The binder covers the N-terminal residues and adjoining helix of its target, together with a neighbouring stretch of strand. The target is UPF0235 protein GF371_04625 from a Candidatus Woesearchaeota archaeon, and the binder is an antibody Fv. All structures and binding effects here are computed, and only experiments could confirm them.

Target sequence: MARILAKYIKDNKLQVRIIPNSGRNEILGWDSSRKELKIKINAPPEKNKANTELLKFLKKELKRPVELIKGNKSRTKTVLVH

Starting binder, numbered sequentially along each chain: VH: DVQLQESGPGLVKPSQSLSLTCSVTGYTSNSYQLKNWIRQFPGNKLEWMGYIEPSGGTNYNPSLKNRVSITRDTSKNQFFLKLNSVTAEDTARYYCTRQTNDSEYWGQGTLVTVSA VL: DIVMTQSQKFMSTSVGDRVSITCKASQNINQLLAWYQQKPGQSPKLLIYSASTRSTGVPDRFTGSGSGTDFTLTINNMKSEDLADYFCQQEYSDPYTFGAGTKLELK

In silico complex, binder last:
């Protein structure tokens, strides 16, 4: 489990808000008012492109398998962390 | 290889502000990271003071009663501590750290004495 | 604030011994606990994070265990270079508080 991100994972779920069309993938920080991790994604917002890139990025950052379980068409998403 | 070095005045008078710089050298990545200030009092007690995130967002120890601020200059790969209204109880060795999900680097620490 | 208690301030030990240092949290912190080693004149060094994961380069004679409120750092086959102060820190909720430390000494 990723050490400093672990406090944001509750019941194996991570709440994220993506910013697509970014020049790079980057975790920006925790938004405490929205209880979401803000993430830049280097992909267009279209359907599977941003989602595919997000999951690839989070798998690498968390070193754990991940799965999108909510928010397929939304910038606000719930990711299951195995 | 990442290295951190604290710098700033070693002696500060009561009621003044303590200002420290952490200079980060070596390769740095876009990995999510927390840049912390931590102090160690006489008697070895450790206290987390706060951190700054890649967004520039900060998180501070409430025990410092809003006396603390952490800022950065990303172009110089530096981050800063300011502690206002110091007393002798703020005498400590001050450390900066860079923490990622799987690594942690500490500076050597700098002693700050608050004395009249 | 979450209080981290290391009940033993000092522990006497001998080279070759198995040593267990405890840390108790005042509330559940899951596995979000780190252990640090500090030798005289040096900054703290991360040994263990997430209760049981060794940091890179840390010898396998250091093991961490526990979850919830009760945590243990175990040193198997104690060596003279392991004489140091050991601190726990919870990483669950700000402020991220430390224990007061445990000093290992030779008998």
């Amino acid at each position: 489990m990723a050490r400093i991100l672990a406090k944001y994972i509750k019941d194996n779920k991570l709440q994220v808000r993506i910013i697509p069309n970014s020049g790079r993938n980057e975790i920006l920080g925790w938004d405490s008012s929205r209880k979401e991790l803000k993430i830049k994604i280097n992909a267009p917002p279209e359907k599977n492109k941003a989602n595919t890139e997000l999951l690839k990025f989070l798998k690498k950052e968390l070193k754990r398998p991940v799965e999108l379980i909510k928010g397929n068409k939304s910038r606000t998403k719930t990711v299951l962390v195995h | 290889d990442v290295q951190l070095q604290e710098s700033g005045p070693g002696l500060v008078k009561p009621s003044q502000s303590l200002s420290l710089t952490c200079s980060v050298t070596g390769y740095t990545s876009n990995s999510y990271q927390l840049k912390n200030w931590i102090r160690q009092f006489p008697g070895n007690k450790l206290e987390w003071m706060g951190y700054i995130e890649p967004s520039g967002g900060t998180n501070y120890n409430p025990s410092l009663k809003n006396r603390v601020s952490i800022t950065r200059d990303t172009s110089k790969n530096q981050f800063f501590l300011k502690l206002n209204s110091v007393t002798a109880e703020d005498t400590a060795r001050y450390y900066c750290t860079r923490q990622t999900n799987d690594s942690e680097y500490w500076g050597q620490g700098t002693l700050v004495t608050v004395s009249a | 604030d979450i209080v981290m208690t290391q009940s033993q301030k000092f522990m006497s030990t001998s080279v070759g011994d198995r040593v267990s240092i405890t840390c108790k949290a005042s509330q559940n912190i899951n596995q979000l606990l780190a252990w640090y080693q500090q030798k005289p004149g040096q900054s703290p060094k991360l040994l263990i994070y997430s209760a049981s994961t060794r940091s890179t380069g840390v010898p396998d004679r250091f093991t961490g265990s526990g979850s919830g409120t009760d945590f243990t750092l175990t040193i198997n086959n104690m060596k003279s270079e392991d004489l140091a102060d050991y601190f726990c820190q919870q990483e669950y909720s700000d402020p991220y508080t430390f224990g007061a430390g445990t000093k290992l000494e030779l008998k």

In the starting model, the target's R3 sits among residues from both antibody chains. Heavy-chain CDR-H3 lies along the target's N-terminus, CDR-H2 meets the strand at L28 to W30, and CDR-H1 reaches between the two. The light-chain loops also cover A6 and K7. Below, binder residues carry a chain name and the others belong to the target. The starting binder is the first running best.

## Design 1: heavy-chain 101

When introduced into this binder, heavy-chain N101F is predicted to impair binding severely. The original CDR-H3 asparagine rests against A2 and L5 and hydrogen-bonds to the backbone of R3, I4 and L5. A phenyl ring cannot make those side-chain bonds, which may explain the loss, although the model finds no reliable placement in which to inspect it.

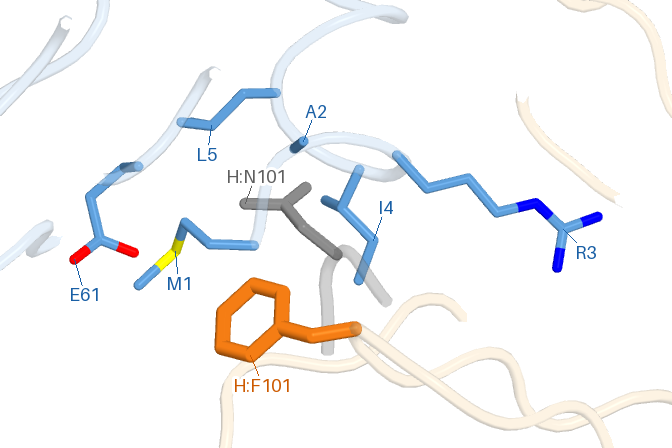
Heavy-chain N101F beside target residues M1 to L5 and E61, with the old side chain gray, the new one orange and the target's residues blue. In every panel, a dashed line is a polar contact in that particular model; the discussion ignores those that don't recur across predictions.

## Design 2: heavy-chain 51, light-chain 92

The binder with heavy-chain Y51F and light-chain Y92P is a weaker predicted hit than the running best. Both positions only graze the target around K7, before and after. Elsewhere, heavy-chain Y32 leaves L5 for M1 and Y8, and heavy-chain S55 loses its backbone bond to L28. Proline may reshape CDR-L3, but the two effects cannot be separated.

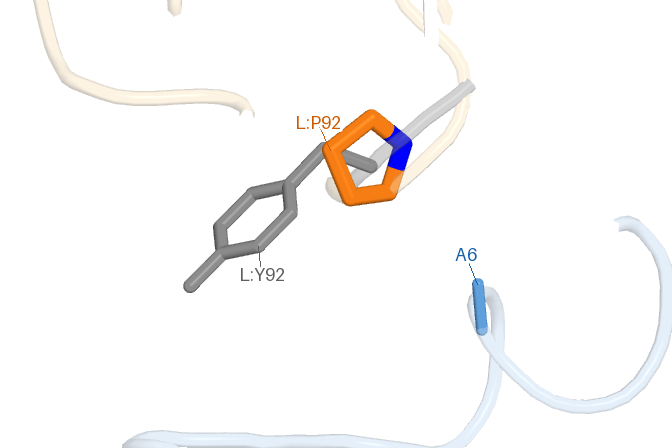
Light-chain Y92P near the target's A6, with the old binder laid onto the new pose.

## Design 3: heavy-chain 101, light-chain 49 and 50

Once heavy-chain N101Y and light-chain Y49Q/S50Q are introduced, the modelled interaction weakens sharply. Light-chain 49 still lies against R3, and light-chain 50 remains marginal. The new tyrosine, however, touches only M1, the asparagine's bonds are gone, and the binder shifts on the target. Design 1 makes heavy-chain 101 the likeliest cause.

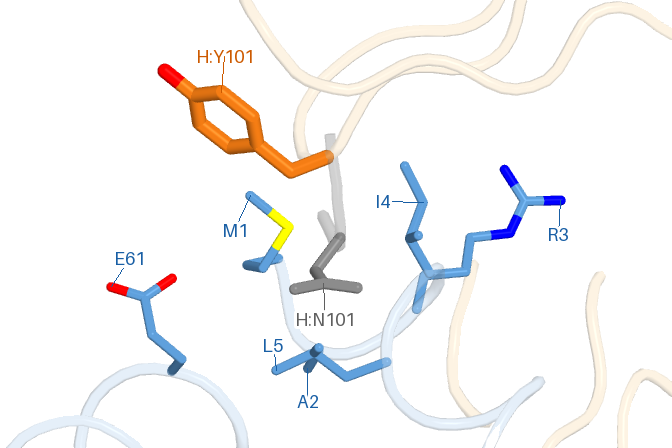
Heavy-chain N101Y with target residues M1 to L5 and E61.

## Design 4: heavy-chain 31 and 32, light-chain 49

Put simply, heavy-chain S31I/Y32Q with light-chain Y49E is expected to make this binder stick less tightly. The heavy-chain Y32 ring spans I4, L5, I27 and G29, whereas glutamine reaches only I4, probably leaving this nonpolar patch poorly covered. Heavy-chain 31 gives up a faint touch on E61, and light-chain 49 stays against R3. Backbone bonding between CDR-H2 and L28 also disappears.

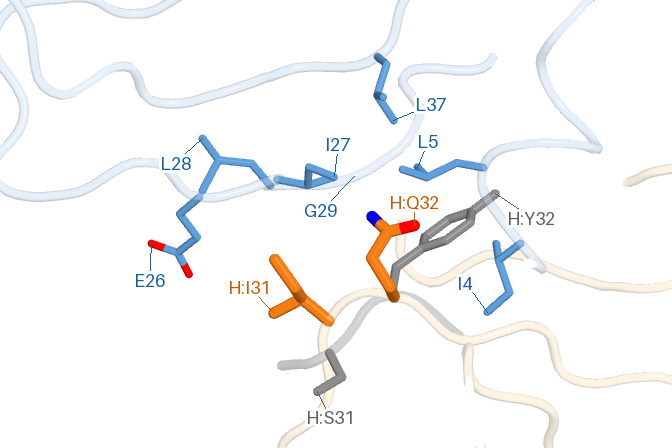
Heavy-chain S31I/Y32Q near the target's I4, L5 and E26 to G29, with the old binder laid onto the new pose.

## Design 5: heavy-chain 54

In this binder, heavy-chain P54F is predicted to impair binding greatly. The CDR-H2 proline nestles against L28, but phenylalanine finds no lasting contact. The binder moves, and neighbouring heavy-chain S55 loses its hold on L28 as well. A large hydrophobic group evidently cannot stand in for the compact ring.

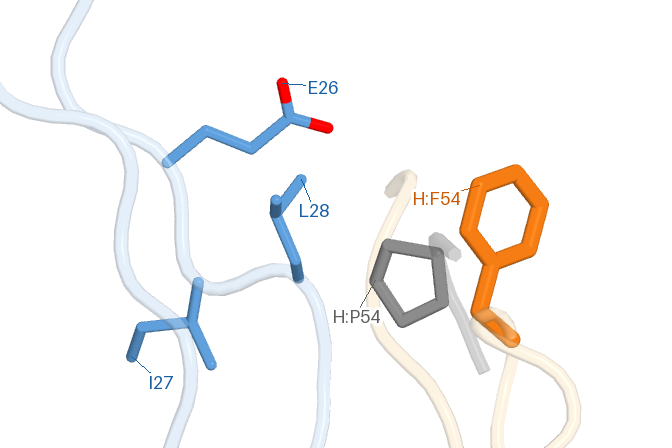
Heavy-chain P54F beside the target's E26, I27 and L28.

## Design 6: heavy-chain 34 and 103, light-chain 32

The binder with heavy-chain L34P/S103T and light-chain L32M is a far weaker predicted hit than the running best. The methionine still covers A6 and K7, and the threonine's backbone gains a bond to R3. Heavy-chain 34, though, largely withdraws from I4, and heavy-chain N101 loses its contact with A2 and its bond to L5. Proline, which has no backbone NH, may distort the base of CDR-H1, but it is not tested alone.

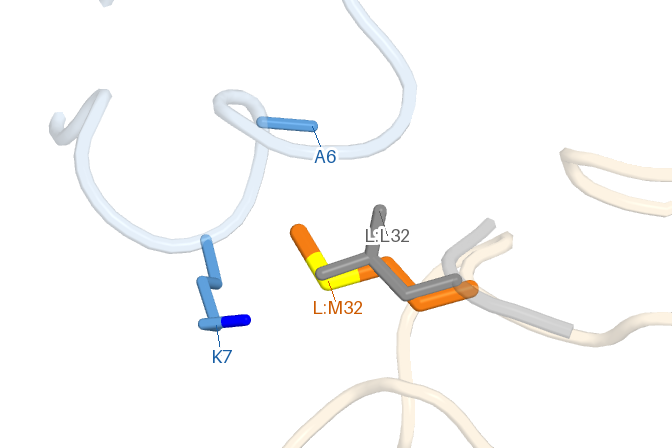
Light-chain L32M against the target's A6 and K7.

## Design 7: light-chain 91

Once light-chain E91Q is introduced, the modelled interaction persists essentially unaltered. The CDR-L3 salt bridge to R3 becomes a neutral hydrogen bond. R3 loses contact with light-chain Y36 and L46 but gains bonds to the CDR-H3 backbone, which may compensate. The replacement is not kept.

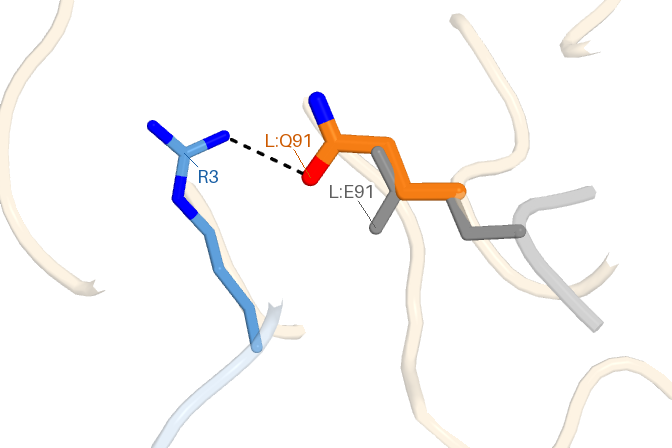
Light-chain E91Q beside the target's R3.

## Design 8: heavy-chain 32, light-chain 91 and 92

Put simply, heavy-chain Y32F with light-chain E91R/Y92L is expected to leave the binder sticking about as before. Phenylalanine covers the same patch as tyrosine, suggesting that the ring matters more than the hydroxyl. Light-chain 92 still only brushes K7. Surprisingly, R3 loses its salt bridges to both light-chain 91 and heavy-chain E104, and the contacts do not show why this costs so little. The running best is unchanged.

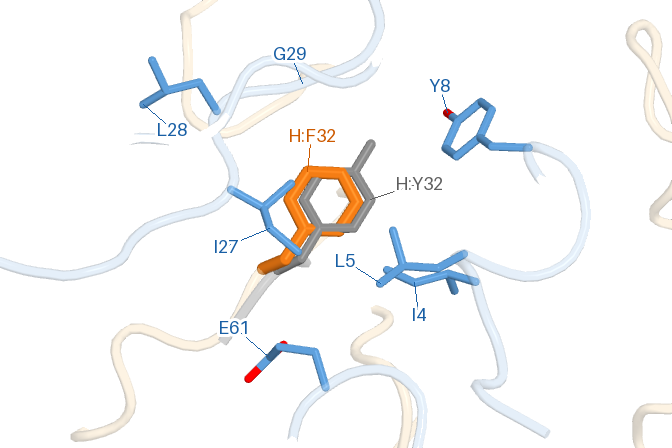
Heavy-chain Y32F among the target's I4, L5, Y8 and I27 to G29.

## Design 9: heavy-chain 54

When introduced into this binder, heavy-chain P54S impairs predicted binding, though less than phenylalanine does. Serine also fails to keep the contact with L28, and a new bond from heavy-chain S55 to the L28 backbone does not make up for it. Since both a small and a large replacement fall short, proline probably contributes its close fit and a stiffer loop.

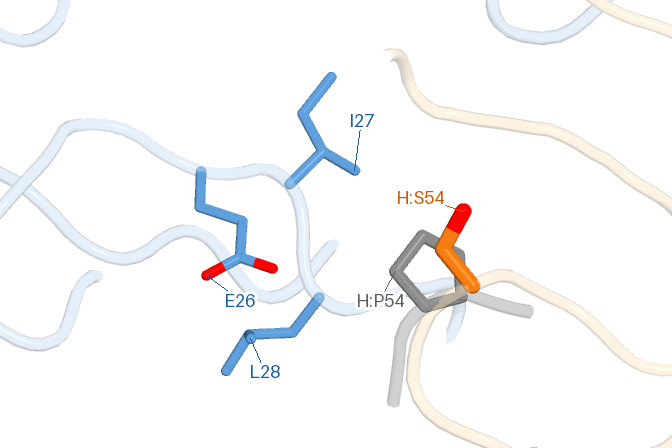
Heavy-chain P54S beside the target's E26, I27 and L28.

## Design 10: heavy-chain 101

The binder with heavy-chain N101L is a much weaker predicted hit than the running best. Leucine is close to asparagine in size but has no amide, and it touches only M1. Heavy-chain Y32 also leaves L5, and the CDR-H2 backbone bond to L28 breaks. Bulk alone is therefore unlikely to explain the aromatic results, and the missing hydrogen bonds are the more plausible common cause.

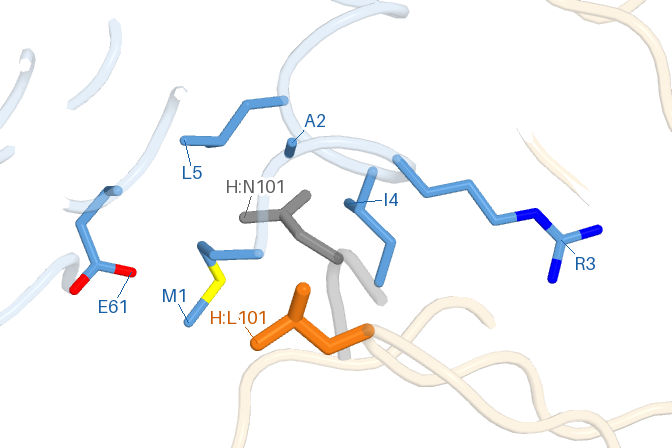
Heavy-chain N101L with target residues M1 to L5 and E61.

## Design 11: heavy-chain 51 and 102

Once heavy-chain Y51W/D102S is introduced, the modelled interaction weakens. Tryptophan presses against K7, which tyrosine only skims, but serine gives up the aspartate's salt bridge to K63. Heavy-chain Y32 also slips off L5 and I27. Either the lost charge pair or the larger ring could be responsible.

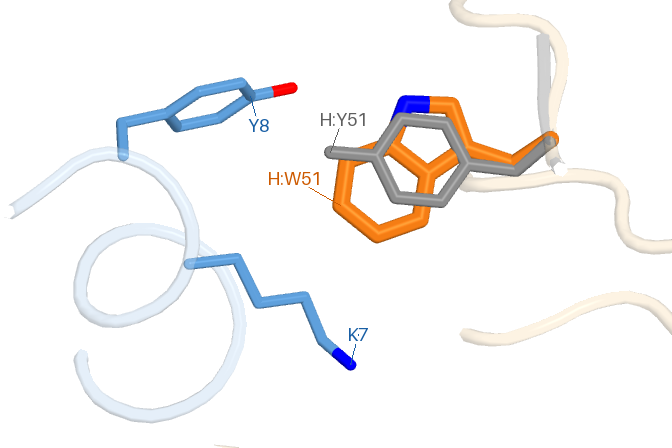
Heavy-chain Y51W near the target's K7 and Y8, with the old binder laid onto the new pose.

## Design 12: heavy-chain 30 and 53

Put simply, heavy-chain N30L/E53L is expected to make this binder stick far less tightly. The original asparagine is only loosely near R24 and E26, while the glutamate lies over G29 and hydrogen-bonds to the W30 backbone. Leucine cannot make that bond, a plausible reason for the loss. With paired replacements and no dependable model of the complex, this remains an inference.

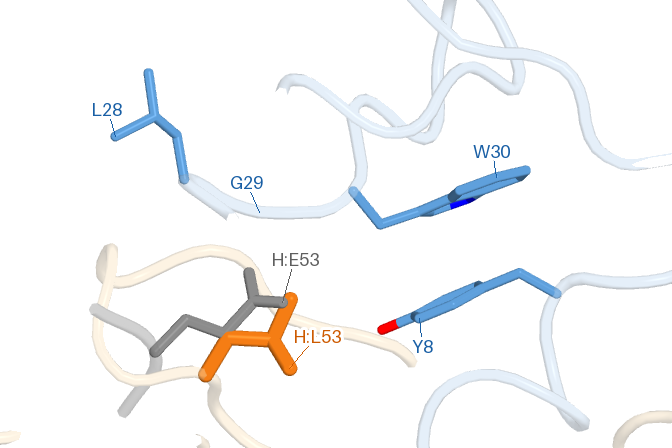
Heavy-chain E53L with the target's Y8 and L28 to W30.

## Design 13: heavy-chain 53

When introduced into this binder, heavy-chain E53Q is predicted to improve binding, and it joins the running best. Glutamine keeps both the G29 contact and the bond to the W30 backbone, so the contacts alone do not explain the gain. Perhaps a neutral amide is easier to bury here than a carboxylate with no salt-bridge partner.

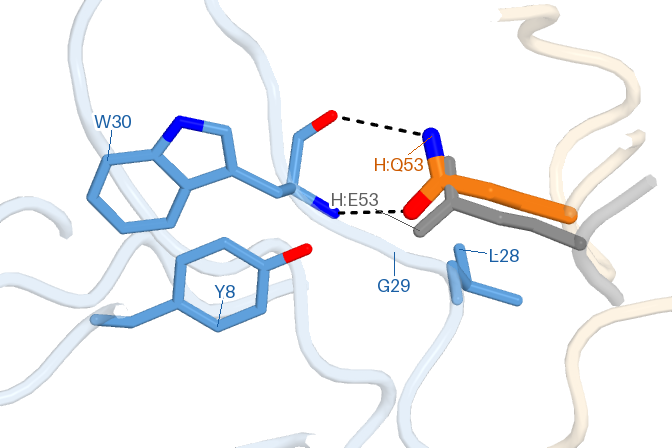
Heavy-chain E53Q with the target's Y8 and L28 to W30.

## Design 14: heavy-chain 34

The binder with heavy-chain L34Q is predicted to be comparable to the running best, and the replacement is left behind. Glutamine preserves leucine's contact with I4, and both it and heavy-chain Y51 now hydrogen-bond to Y8. The new bonds may only repay the cost of taking polar groups out of water.

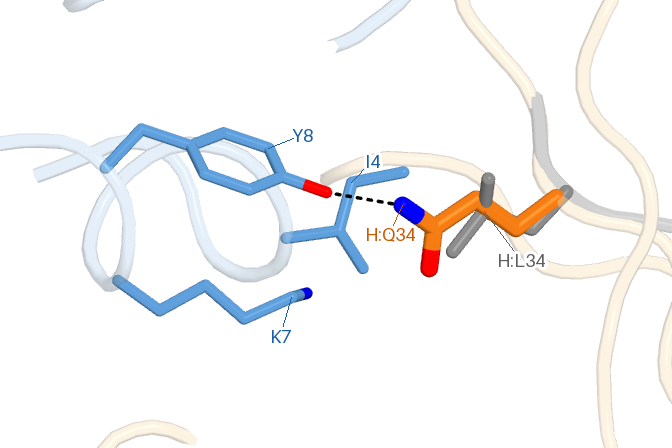
Heavy-chain L34Q near the target's I4, K7 and Y8.

## Design 15: heavy-chain 100 and 101

Once heavy-chain T100R/N101S is introduced, the modelled interaction weakens. Heavy-chain 100 stays peripheral. Serine bonds to the M1 backbone, in place of the asparagine's bonds to R3 and I4, and CDR-H2 loses contacts with L28. A new salt bridge between light-chain E91 and K7 does not rescue the design. Polarity alone seems insufficient at heavy-chain 101, where the amide's reach and geometry probably matter too.

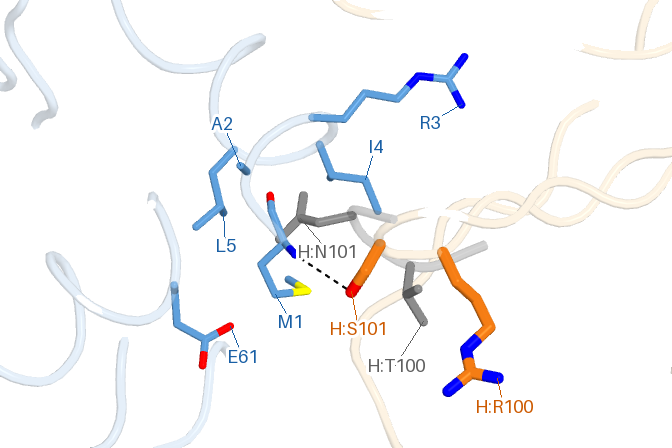
Heavy-chain T100R/N101S with target residues M1 to L5 and E61.

## Design 16: heavy-chain 30, 55 and 103

Put simply, heavy-chain N30R/S55D/S103G is expected to make this binder stick more tightly, and all three replacements enter the running best. Aspartate keeps serine's contact and backbone bond with L28 while adding a salt bridge to K38. The glycine backbone bonds to R3, which the earlier serine only grazes. Arginine lies against R24, as the asparagine does in the preceding best, but brings like charges together. The added bonds may outweigh that repulsion, though no single replacement can take the credit.

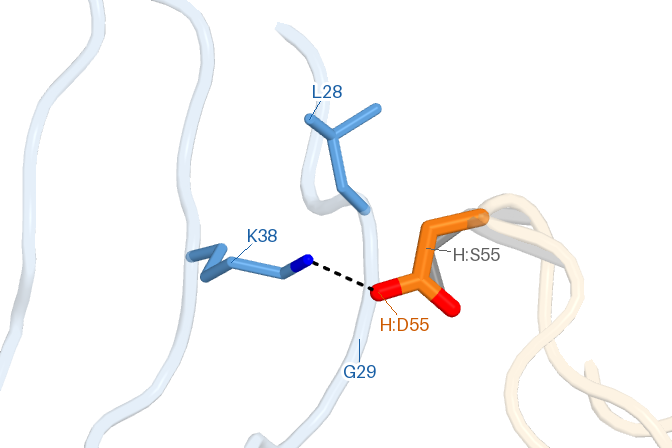
Heavy-chain S55D beside the target's L28, G29 and K38.

## Design 17: heavy-chain 57 and 104

When introduced into this binder, heavy-chain G57T/E104D improves predicted binding, and both replacements are kept. Heavy-chain 57 has no persistent target contact in either form, and aspartate retains glutamate's salt bridge to R3. The contacts leave the gain unexplained, although a shorter acid or a less flexible CDR-H2 might help.

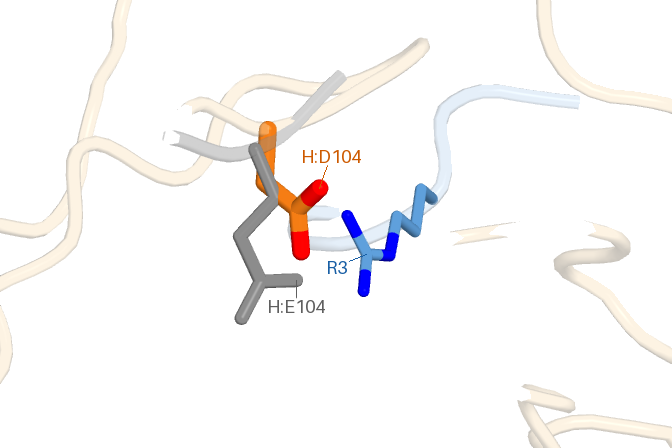
Heavy-chain E104D beside the target's R3.

## The resulting binder

Design 17 is the best overall. It carries heavy-chain N30R/E53Q/S55D/G57T/S103G/E104D with the original light chain. Its predicted binding is far better than that of the starting binder, and its interface is modelled with confidence.

Final sequence: VH: DVQLQESGPGLVKPSQSLSLTCSVTGYTSRSYQLKNWIRQFPGNKLEWMGYIQPDGTTNYNPSLKNRVSITRDTSKNQFFLKLNSVTAEDTARYYCTRQTNDGDYWGQGTLVTVSA VL: DIVMTQSQKFMSTSVGDRVSITCKASQNINQLLAWYQQKPGQSPKLLIYSASTRSTGVPDRFTGSGSGTDFTLTINNMKSEDLADYFCQQEYSDPYTFGAGTKLELK

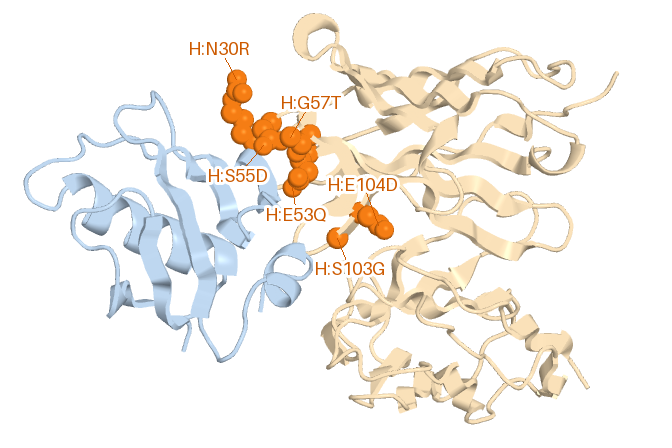
The whole final complex, with the target pale blue, the binder pale orange and the side chains that differ from the start as orange spheres.

## What this target wants

The predictions favor a binder that satisfies the target's exposed backbone. Asparagine at heavy-chain 101 serves R3 to L5, and every design replacing it fares worse. Along the strand, they favor glutamine at heavy-chain 53 for W30 and proline at heavy-chain 54 for L28, next to the backbone pairing made by heavy-chain 55. Between these regions, an aromatic ring at heavy-chain 32 covers I4, L5, I27 and G29, while either leucine or glutamine at heavy-chain 34 can meet I4.

The best model also pairs aspartates at heavy-chain 55, 102 and 104 with K38, K63 and R3, respectively, though their individual contributions are not isolated. Light-chain 91 tolerates losing its charge, so not every salt bridge is essential.

The predictions argue against hydrophobic replacements for the polar groups that bond to the target's backbone, against replacing heavy-chain P54 and, less certainly, against new prolines at heavy-chain 34 or light-chain 92. Extra contacts with M1, K7 or Y8 do not compensate when the binder loosens its hold on L5 and the strand.